The target is a Rieske domain-containing protein from Bradyrhizobium.

Target sequence: MTTTTTSWKHLCAAAKLREGEPLGFTVDELRIGLYKIDDEIFATDDVCPHAFALLSTGFIEGHVVECPLHGAMFDVRNGECHAGDYDDIRVFPVEVRDGEVYVNIDGAAAA

Starting minibinder sequence: GLSPSELARMAAFKRRDEKEEPEVMAAAEKIDFRKFKSAKEAVEAFKKEYGKLFSFESYVNVVAVLYHMAHQ

Modelled complex:
């Protein structure tokens, strides 16, 4: 399966992202967290699969986001859960085109 | 059940939202969260009734907190 151009959804201007300040978006009923870390941009599921809380409102250290409600930790680069016995989260391909951030909602991967 | 650290986080979050989102909290406290089978179901029910009044980001965490505290 290859992704199509209809799979890429616009999120925001790249200039809106600040280092370590995640943003959350709703795209076609999917909730996406967008992270800028060391000038790289990552996109993950925003809803924690256990607590059903928004990861983008949690704490960020390095490439790890901590769920604000139950403290589960996930690596935003690959979606791996680092603490606890919780499912991994999905990560999504991201592209910046002419200063605008796009996410591929059909290209999701889990660790 | 919730661990002690999970309870502490959820209680702190609830106290914060009582201050910052009092209208959301007031609406959520009218709901019997024990009737739901998952936090997702609770959030979807809240969205159905209050989604035009409140943004998703304003209520999802607190509704999830109230669900989890009701089911501990």
């Amino acid at each position: 399966m290859t992704t199509t151009t209809t799979s890429w959804k616009h999120l925001c201007a790249a200039a809106k992202l600040r280092e370590g300040e995640p943003l959350g978006f709703t795209v076609d009923e999917l909730r996406i967290g967008l992270y800028k870390i060391d000038d790289e941009i990552f996109a993950t599921d925003d809803v924690c699969p256990h607590a059903f809380a928004l990861l983008s409102t949690g704490f960020i250290e390095g490439h790890v986001v901590e769920c604000p409600l139950h403290g589960a930790m996930f690596d935003v680069r690959n979606g791996e859960c680092h603490a606890g016995d919780y499912d991994d989260i999905r990560v999504f391909p991201v592209e910046v085109r002419d200063g605008e951030v796009y996410v591929n909602i059909d290209g999701a991967a889990a660790a | 059940g919730l661990s002690p650290s999970e309870l502490a986080r959820m209680a702190a979050f609830k106290r914060r939202d009582e201050k910052e989102e009092p209208e959301v909290m007031a609406a959520a406290e009218k709901i019997d969260f024990r009737k739901f089978k998952s936090a997702k179901e609770a959030v979807e029910a809240f969205k159905k009734e209050y989604g035009k009044l409140f943004s998703f980001e304003s209520y999802v965490n607190v509704v999830a907190v109230l669900y989890h505290m009701a089911h501990q």

All structures and binding effects described here are computed, and none is measured.

## Candidate 1

The variant with E to D at position 6, R to N at position 9 and N to V at position 61 shows reduced predicted binding. In the baseline (the best design so far), binder E6 rests on target H70, R9 forms a salt bridge with target E66, and N61 hydrogen-bonds to target T57 and the L54 backbone. The variant has no reliable pose, and no single substitution can be blamed.

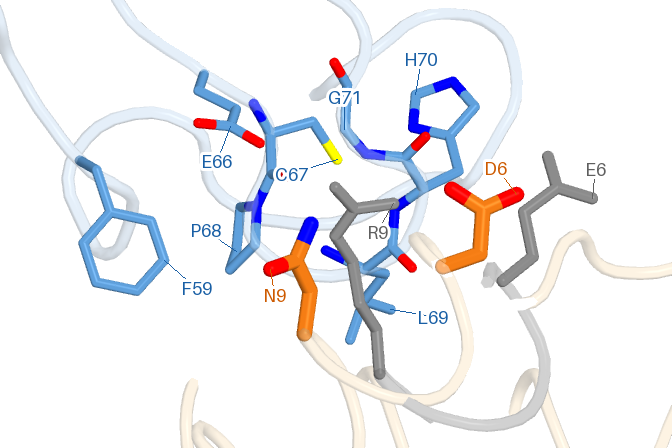
E to D at position 6 and R to N at position 9, overlaid on the baseline pose near target E66, L69 and H70, with old side chains gray, new ones orange and target residues blue. Each close-up shows one of several predicted models, with close polar atoms joined by dashes; the text counts only contacts that most of the models share.

## Candidate 2

With R to Q at position 9, K to N at position 40 and V to T at position 65, predicted affinity decreases. Binder K40 originally lies against target F52, while R9 and V65 touch target L69. The variant cannot be placed with confidence, though lost charge and poorer packing are plausible causes.

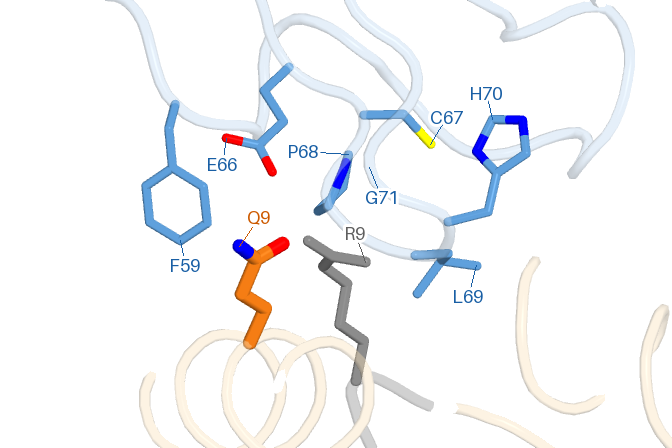
R to Q at position 9, overlaid on the baseline pose near target E66 and L69.

## Candidate 3

Compared with the baseline, the binder carrying A to S at position 64 gains predicted affinity. The alanine, in helix 4, only grazes target A51, F52 and L69. Serine adds a hydroxyl that hydrogen-bonds to the F52 backbone, which likely explains the gain at little cost in space. This becomes the baseline.

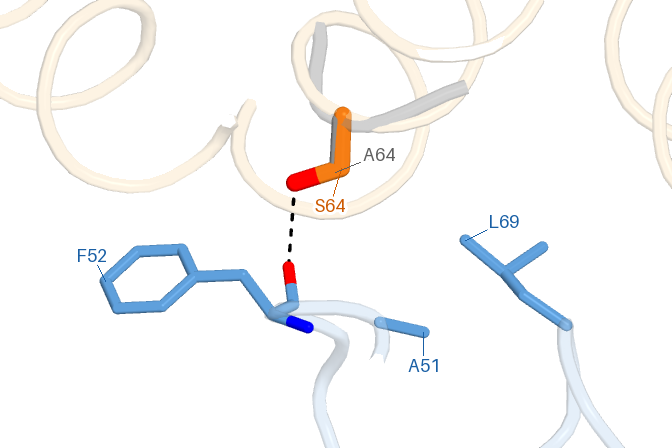
A to S at position 64, with target A51, F52 and L69.

## Candidate 4

Following V to L at position 65, the complex shows essentially unchanged predicted binding. Both side chains reach from helix 4 to target L69, so the extra carbon finds no new partner. The baseline keeps valine.

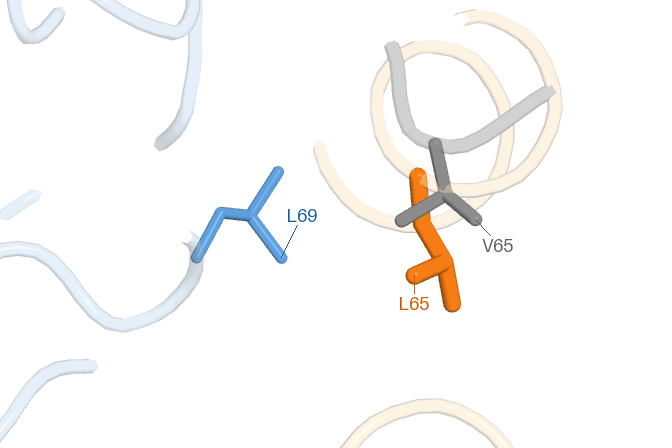
V to L at position 65, with target L69.

## Candidate 5

After E to M at position 6, E to Q at position 21 and Y to F at position 67, the binder is expected to lose affinity. Methionine lies against target H70 as glutamate does, and binder positions 21 and 67 have no lasting target contact before or after. The contacts do not explain the loss, and the set is dropped.

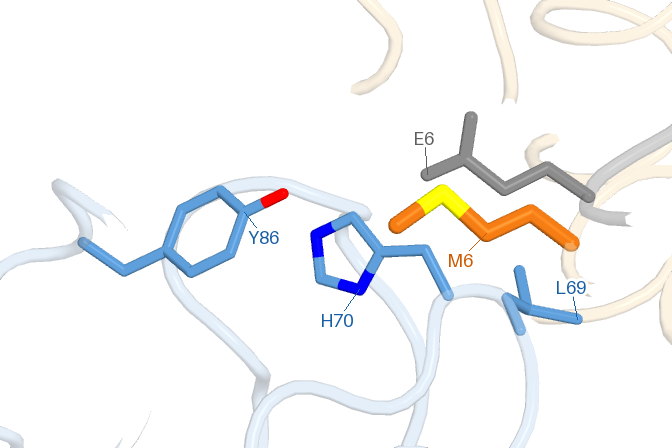
E to M at position 6, with target L69, H70 and Y86.

## Candidate 6

When R to I at position 9 is introduced, predicted binding declines. From helix 1, the arginine pairs with target E66, hydrogen-bonds to the P68 backbone and lies along P68 and L69. Isoleucine can make neither polar interaction, and the pose becomes uncertain. This lone substitution suggests that arginine's reach and charge matter.

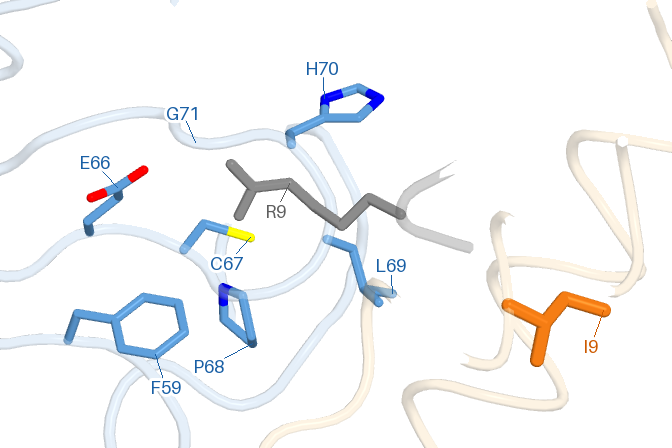
R to I at position 9, overlaid on the baseline pose near target E66, P68 and L69.

## Candidate 7

The variant with E to M at position 6, D to L at position 17 and K to S at position 37 shows improved predicted binding. Binder position 6 still touches target H70, while positions 17 and 37 make no consistent target contact in either form. Elsewhere, binder F13 gains packing against target P68, N61 against L54, and R16 hydrogen-bonds to the target's T57 backbone.

The binder may be seated better, but no single substitution earns the credit, and the same methionine appears in candidate 5. All three carry forward.

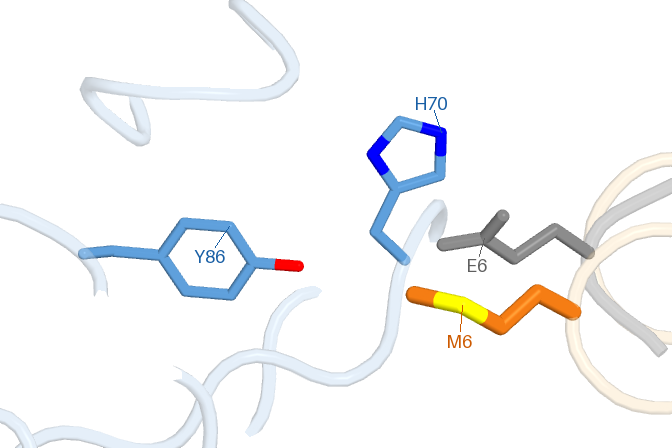
E to M at position 6, with target H70 and Y86.

## Candidate 8

With F to S at position 13, affinity is predicted to decrease. The ring, on helix 1, covers target P68 and L69. Serine hydrogen-bonds to both backbones and still touches L69, but gives up packing on P68, and neighboring contacts rearrange. The new bonds apparently cannot replace a broad nonpolar surface, so phenylalanine stays.

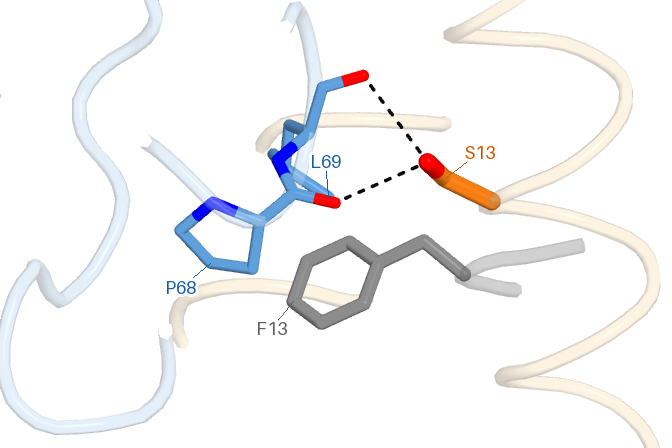
F to S at position 13, with target P68 and L69.

## Candidate 9

Relative to the baseline, the binder carrying A to K at position 39 shows a large loss of predicted affinity. This helix 3 alanine just brushes target A51 and F52. With lysine, no dependable pose emerges, probably because a long, charged side chain does not fit. A residue with little contact can still be hard to replace.

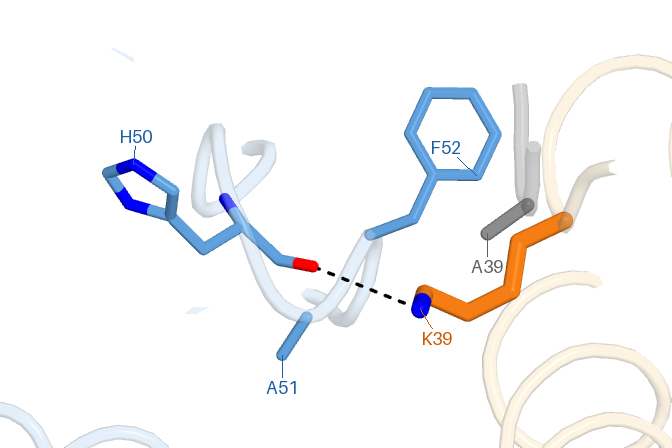
A to K at position 39, with target H50, A51 and F52.

## Candidate 10

Following V to L at position 65, the complex shows improved predicted binding. Leucine meets target L69 as valine does, and binder S64 now also presses against target F52. The same substitution is neutral in candidate 4, so its value may depend on the changes adopted in candidate 7. Leucine joins the baseline.

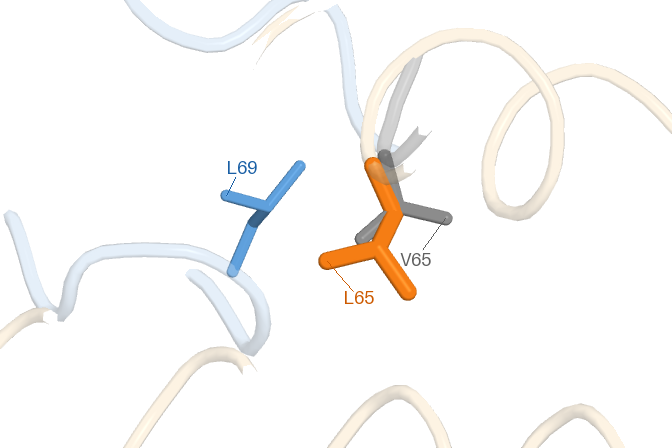
V to L at position 65, beside target L69.

## Candidate 11

After R to G at position 9, K to Y at position 40 and H to F at position 68, the binder is expected to lose much affinity. Glycine forfeits the salt bridge to target E66 and packing along L69, H70 and G71. Tyrosine maintains contact with target F52. Phenylalanine still touches target A51 and L69 but cannot make histidine's hydrogen bond to the A51 backbone. The lost polar anchors are likely causes, though their shares cannot be separated.

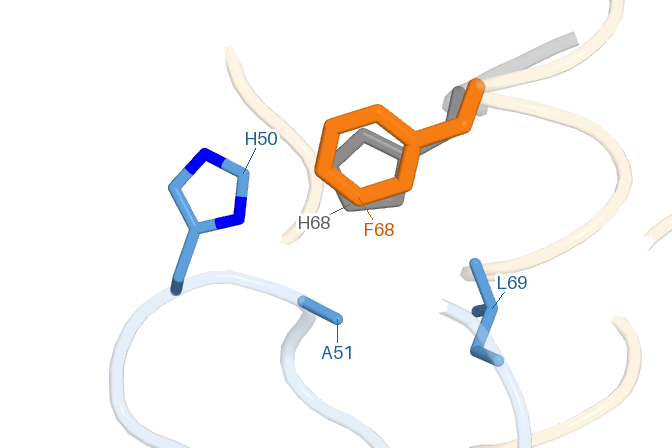
H to F at position 68, with target H50, A51 and L69.

## Candidate 12

When L to I at position 65 is introduced, predicted binding declines sharply. Both isomers touch target L69, but binder S64 loses its packing against target F52. Isoleucine, like valine, branches next to the backbone and may fit less well than leucine, though the contacts hardly account for so large a drop.

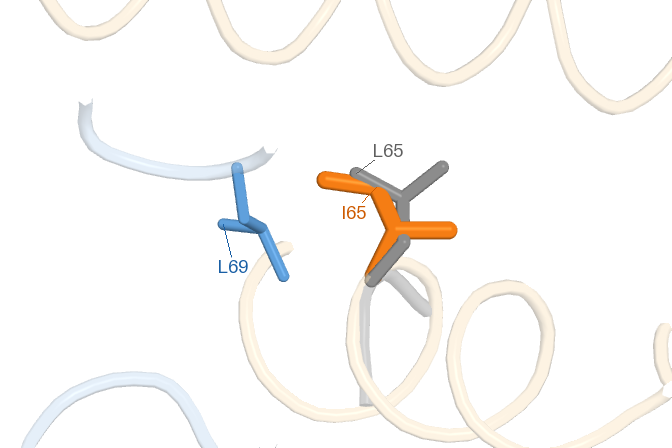
L to I at position 65, with target L69.

## Candidate 13

The variant with N to S at position 61 shows greatly reduced predicted binding. From helix 4, the asparagine hydrogen-bonds to both target T57 and the L54 backbone. Serine keeps only the backbone bond and packs against target A53 instead of L54, while binder E57 loses its salt bridge to target R31. The longer amide seems necessary to bridge both partners.

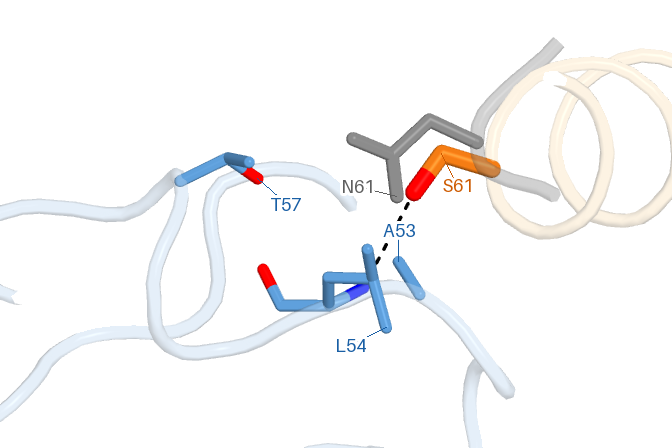
N to S at position 61, with target A53, L54 and T57.

## Candidate 14

With R to W at position 16, predicted affinity decreases. This helix 1 arginine hydrogen-bonds to the target's T57 backbone, whereas tryptophan finds no stable contact. Binder S64 and H68 also lose some packing. A long, flexible donor appears to serve better than a rigid ring.

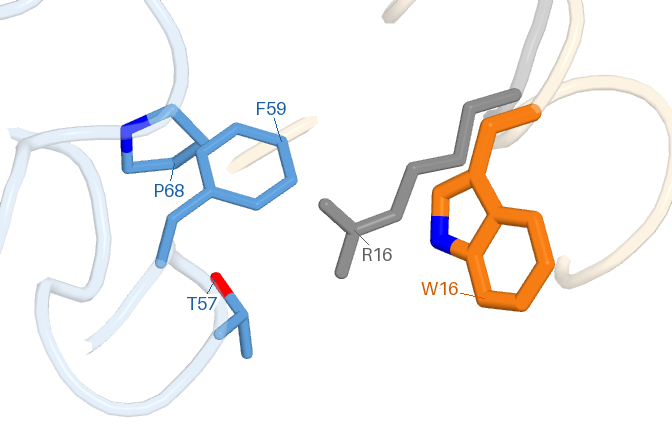
R to W at position 16, with target T57, F59 and P68.

## Candidate 15

Against the baseline, the binder carrying F to Y at position 13 loses predicted affinity. Tyrosine still covers target P68 and L69, but binder R9 and M10 both lose contact with L69 as their interactions shift. The hydroxyl may nudge helix 1 out of place. Together with candidate 8, this points to a fully nonpolar ring.

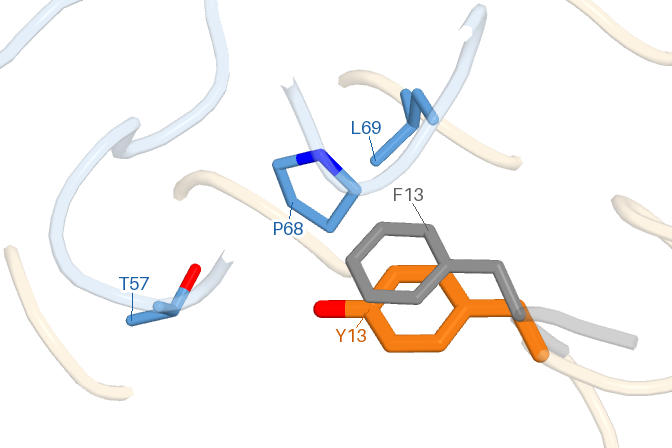
F to Y at position 13, with target T57, P68 and L69.

## Candidate 16

Following E to D at position 57, the complex shows about the same predicted binding. Either acid forms a salt bridge from helix 4 to target R31, so the shorter reach seems sufficient. The baseline keeps glutamate.

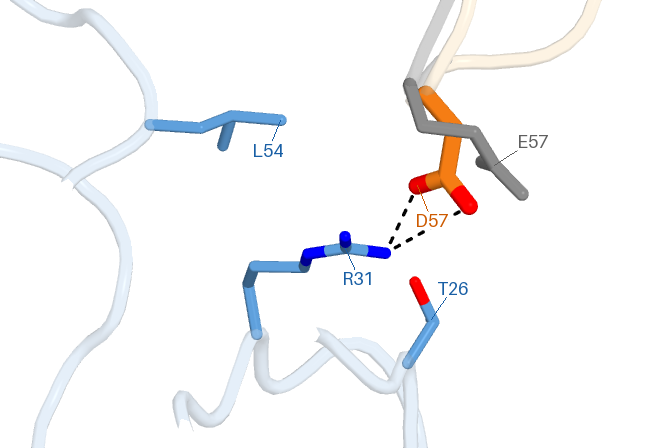
E to D at position 57, with target T26, R31 and L54.

## Candidate 17

After M to P at position 10, the binder is expected to lose affinity. Methionine lies against target L69, which proline scarcely reaches, and binder R9 loses its packing on target L69 and H70. Proline lacks a backbone hydrogen-bond donor and may also distort helix 1.

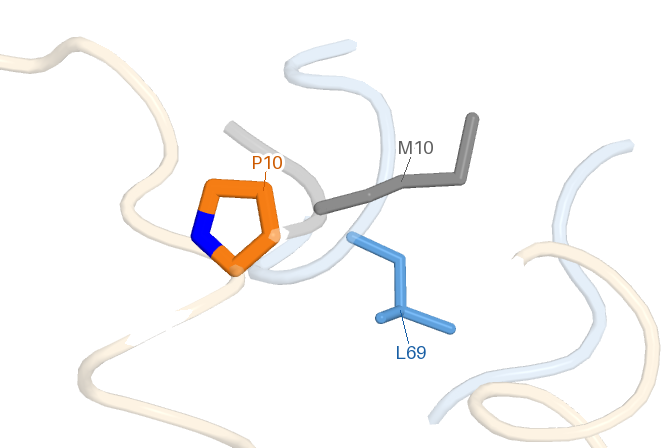
M to P at position 10, with target L69.

## Candidate 18

When E to R at position 57 is introduced, predicted binding improves. The salt bridge to target R31 gives way to one with target D46, along with a hydrogen bond to S56 and packing against G24 and L54. Charge reversal likely works because the longer side chain reaches new partners. Binder S64 loses its packing against target F52, so that contact is apparently dispensable. Arginine is kept.

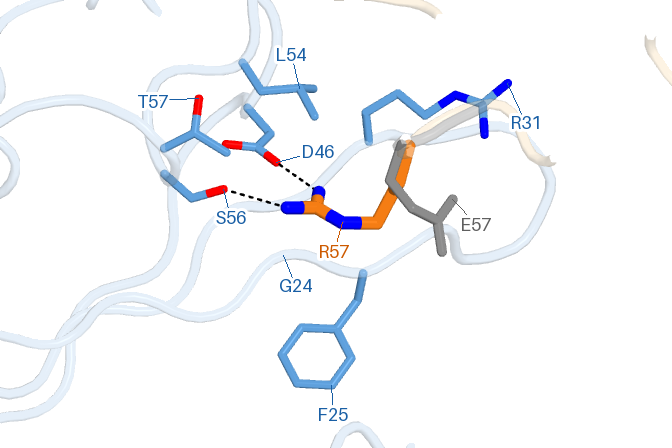
E to R at position 57, with target G24, R31, D46, L54 and S56.

## What the predictions favor

Candidate 18 is the best design overall, with a confidently modelled interface and far better predicted binding than the start. Its new residues are M6, L17, S37, R57, S64 and L65.

Final sequence: GLSPSMLARMAAFKRRLEKEEPEVMAAAEKIDFRKFSSAKEAVEAFKKEYGKLFSFRSYVNVVSLLYHMAHQ

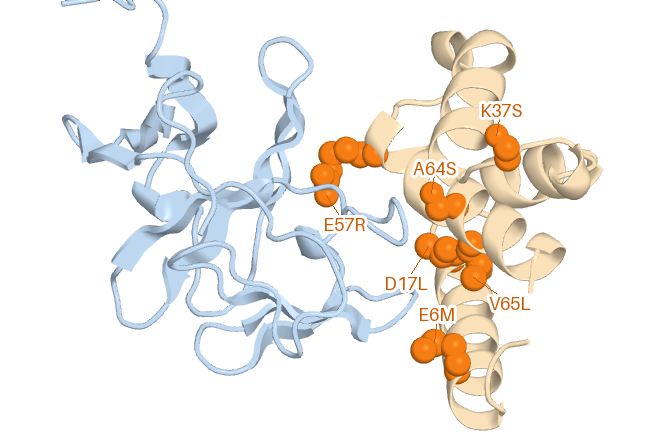
The final complex, with the target pale blue, the binder pale orange and side chains that differ from the start as orange spheres.

The predictions favor nonpolar cover over two target patches. Binder M6, M10, F13 and L65 cover the P68–H70 loop, with phenylalanine preferred at 13 and leucine at 65 in this background. Binder K40, V43 and V60 surround target F52, and nearby binder position 39 appears to need a small side chain.

Around these patches, they favor polar groups with the right reach. Binder R9 pairs with target E66, R57 with D46, and N61 bridges L54 and T57. Binder R16, S64 and H68 hydrogen-bond to the target backbone at T57, F52 and A51, respectively.

They argue against removing arginine at binder position 9 or 16, shortening N61, adding a hydroxyl to F13, or placing proline at 10, lysine at 39 or isoleucine at 65.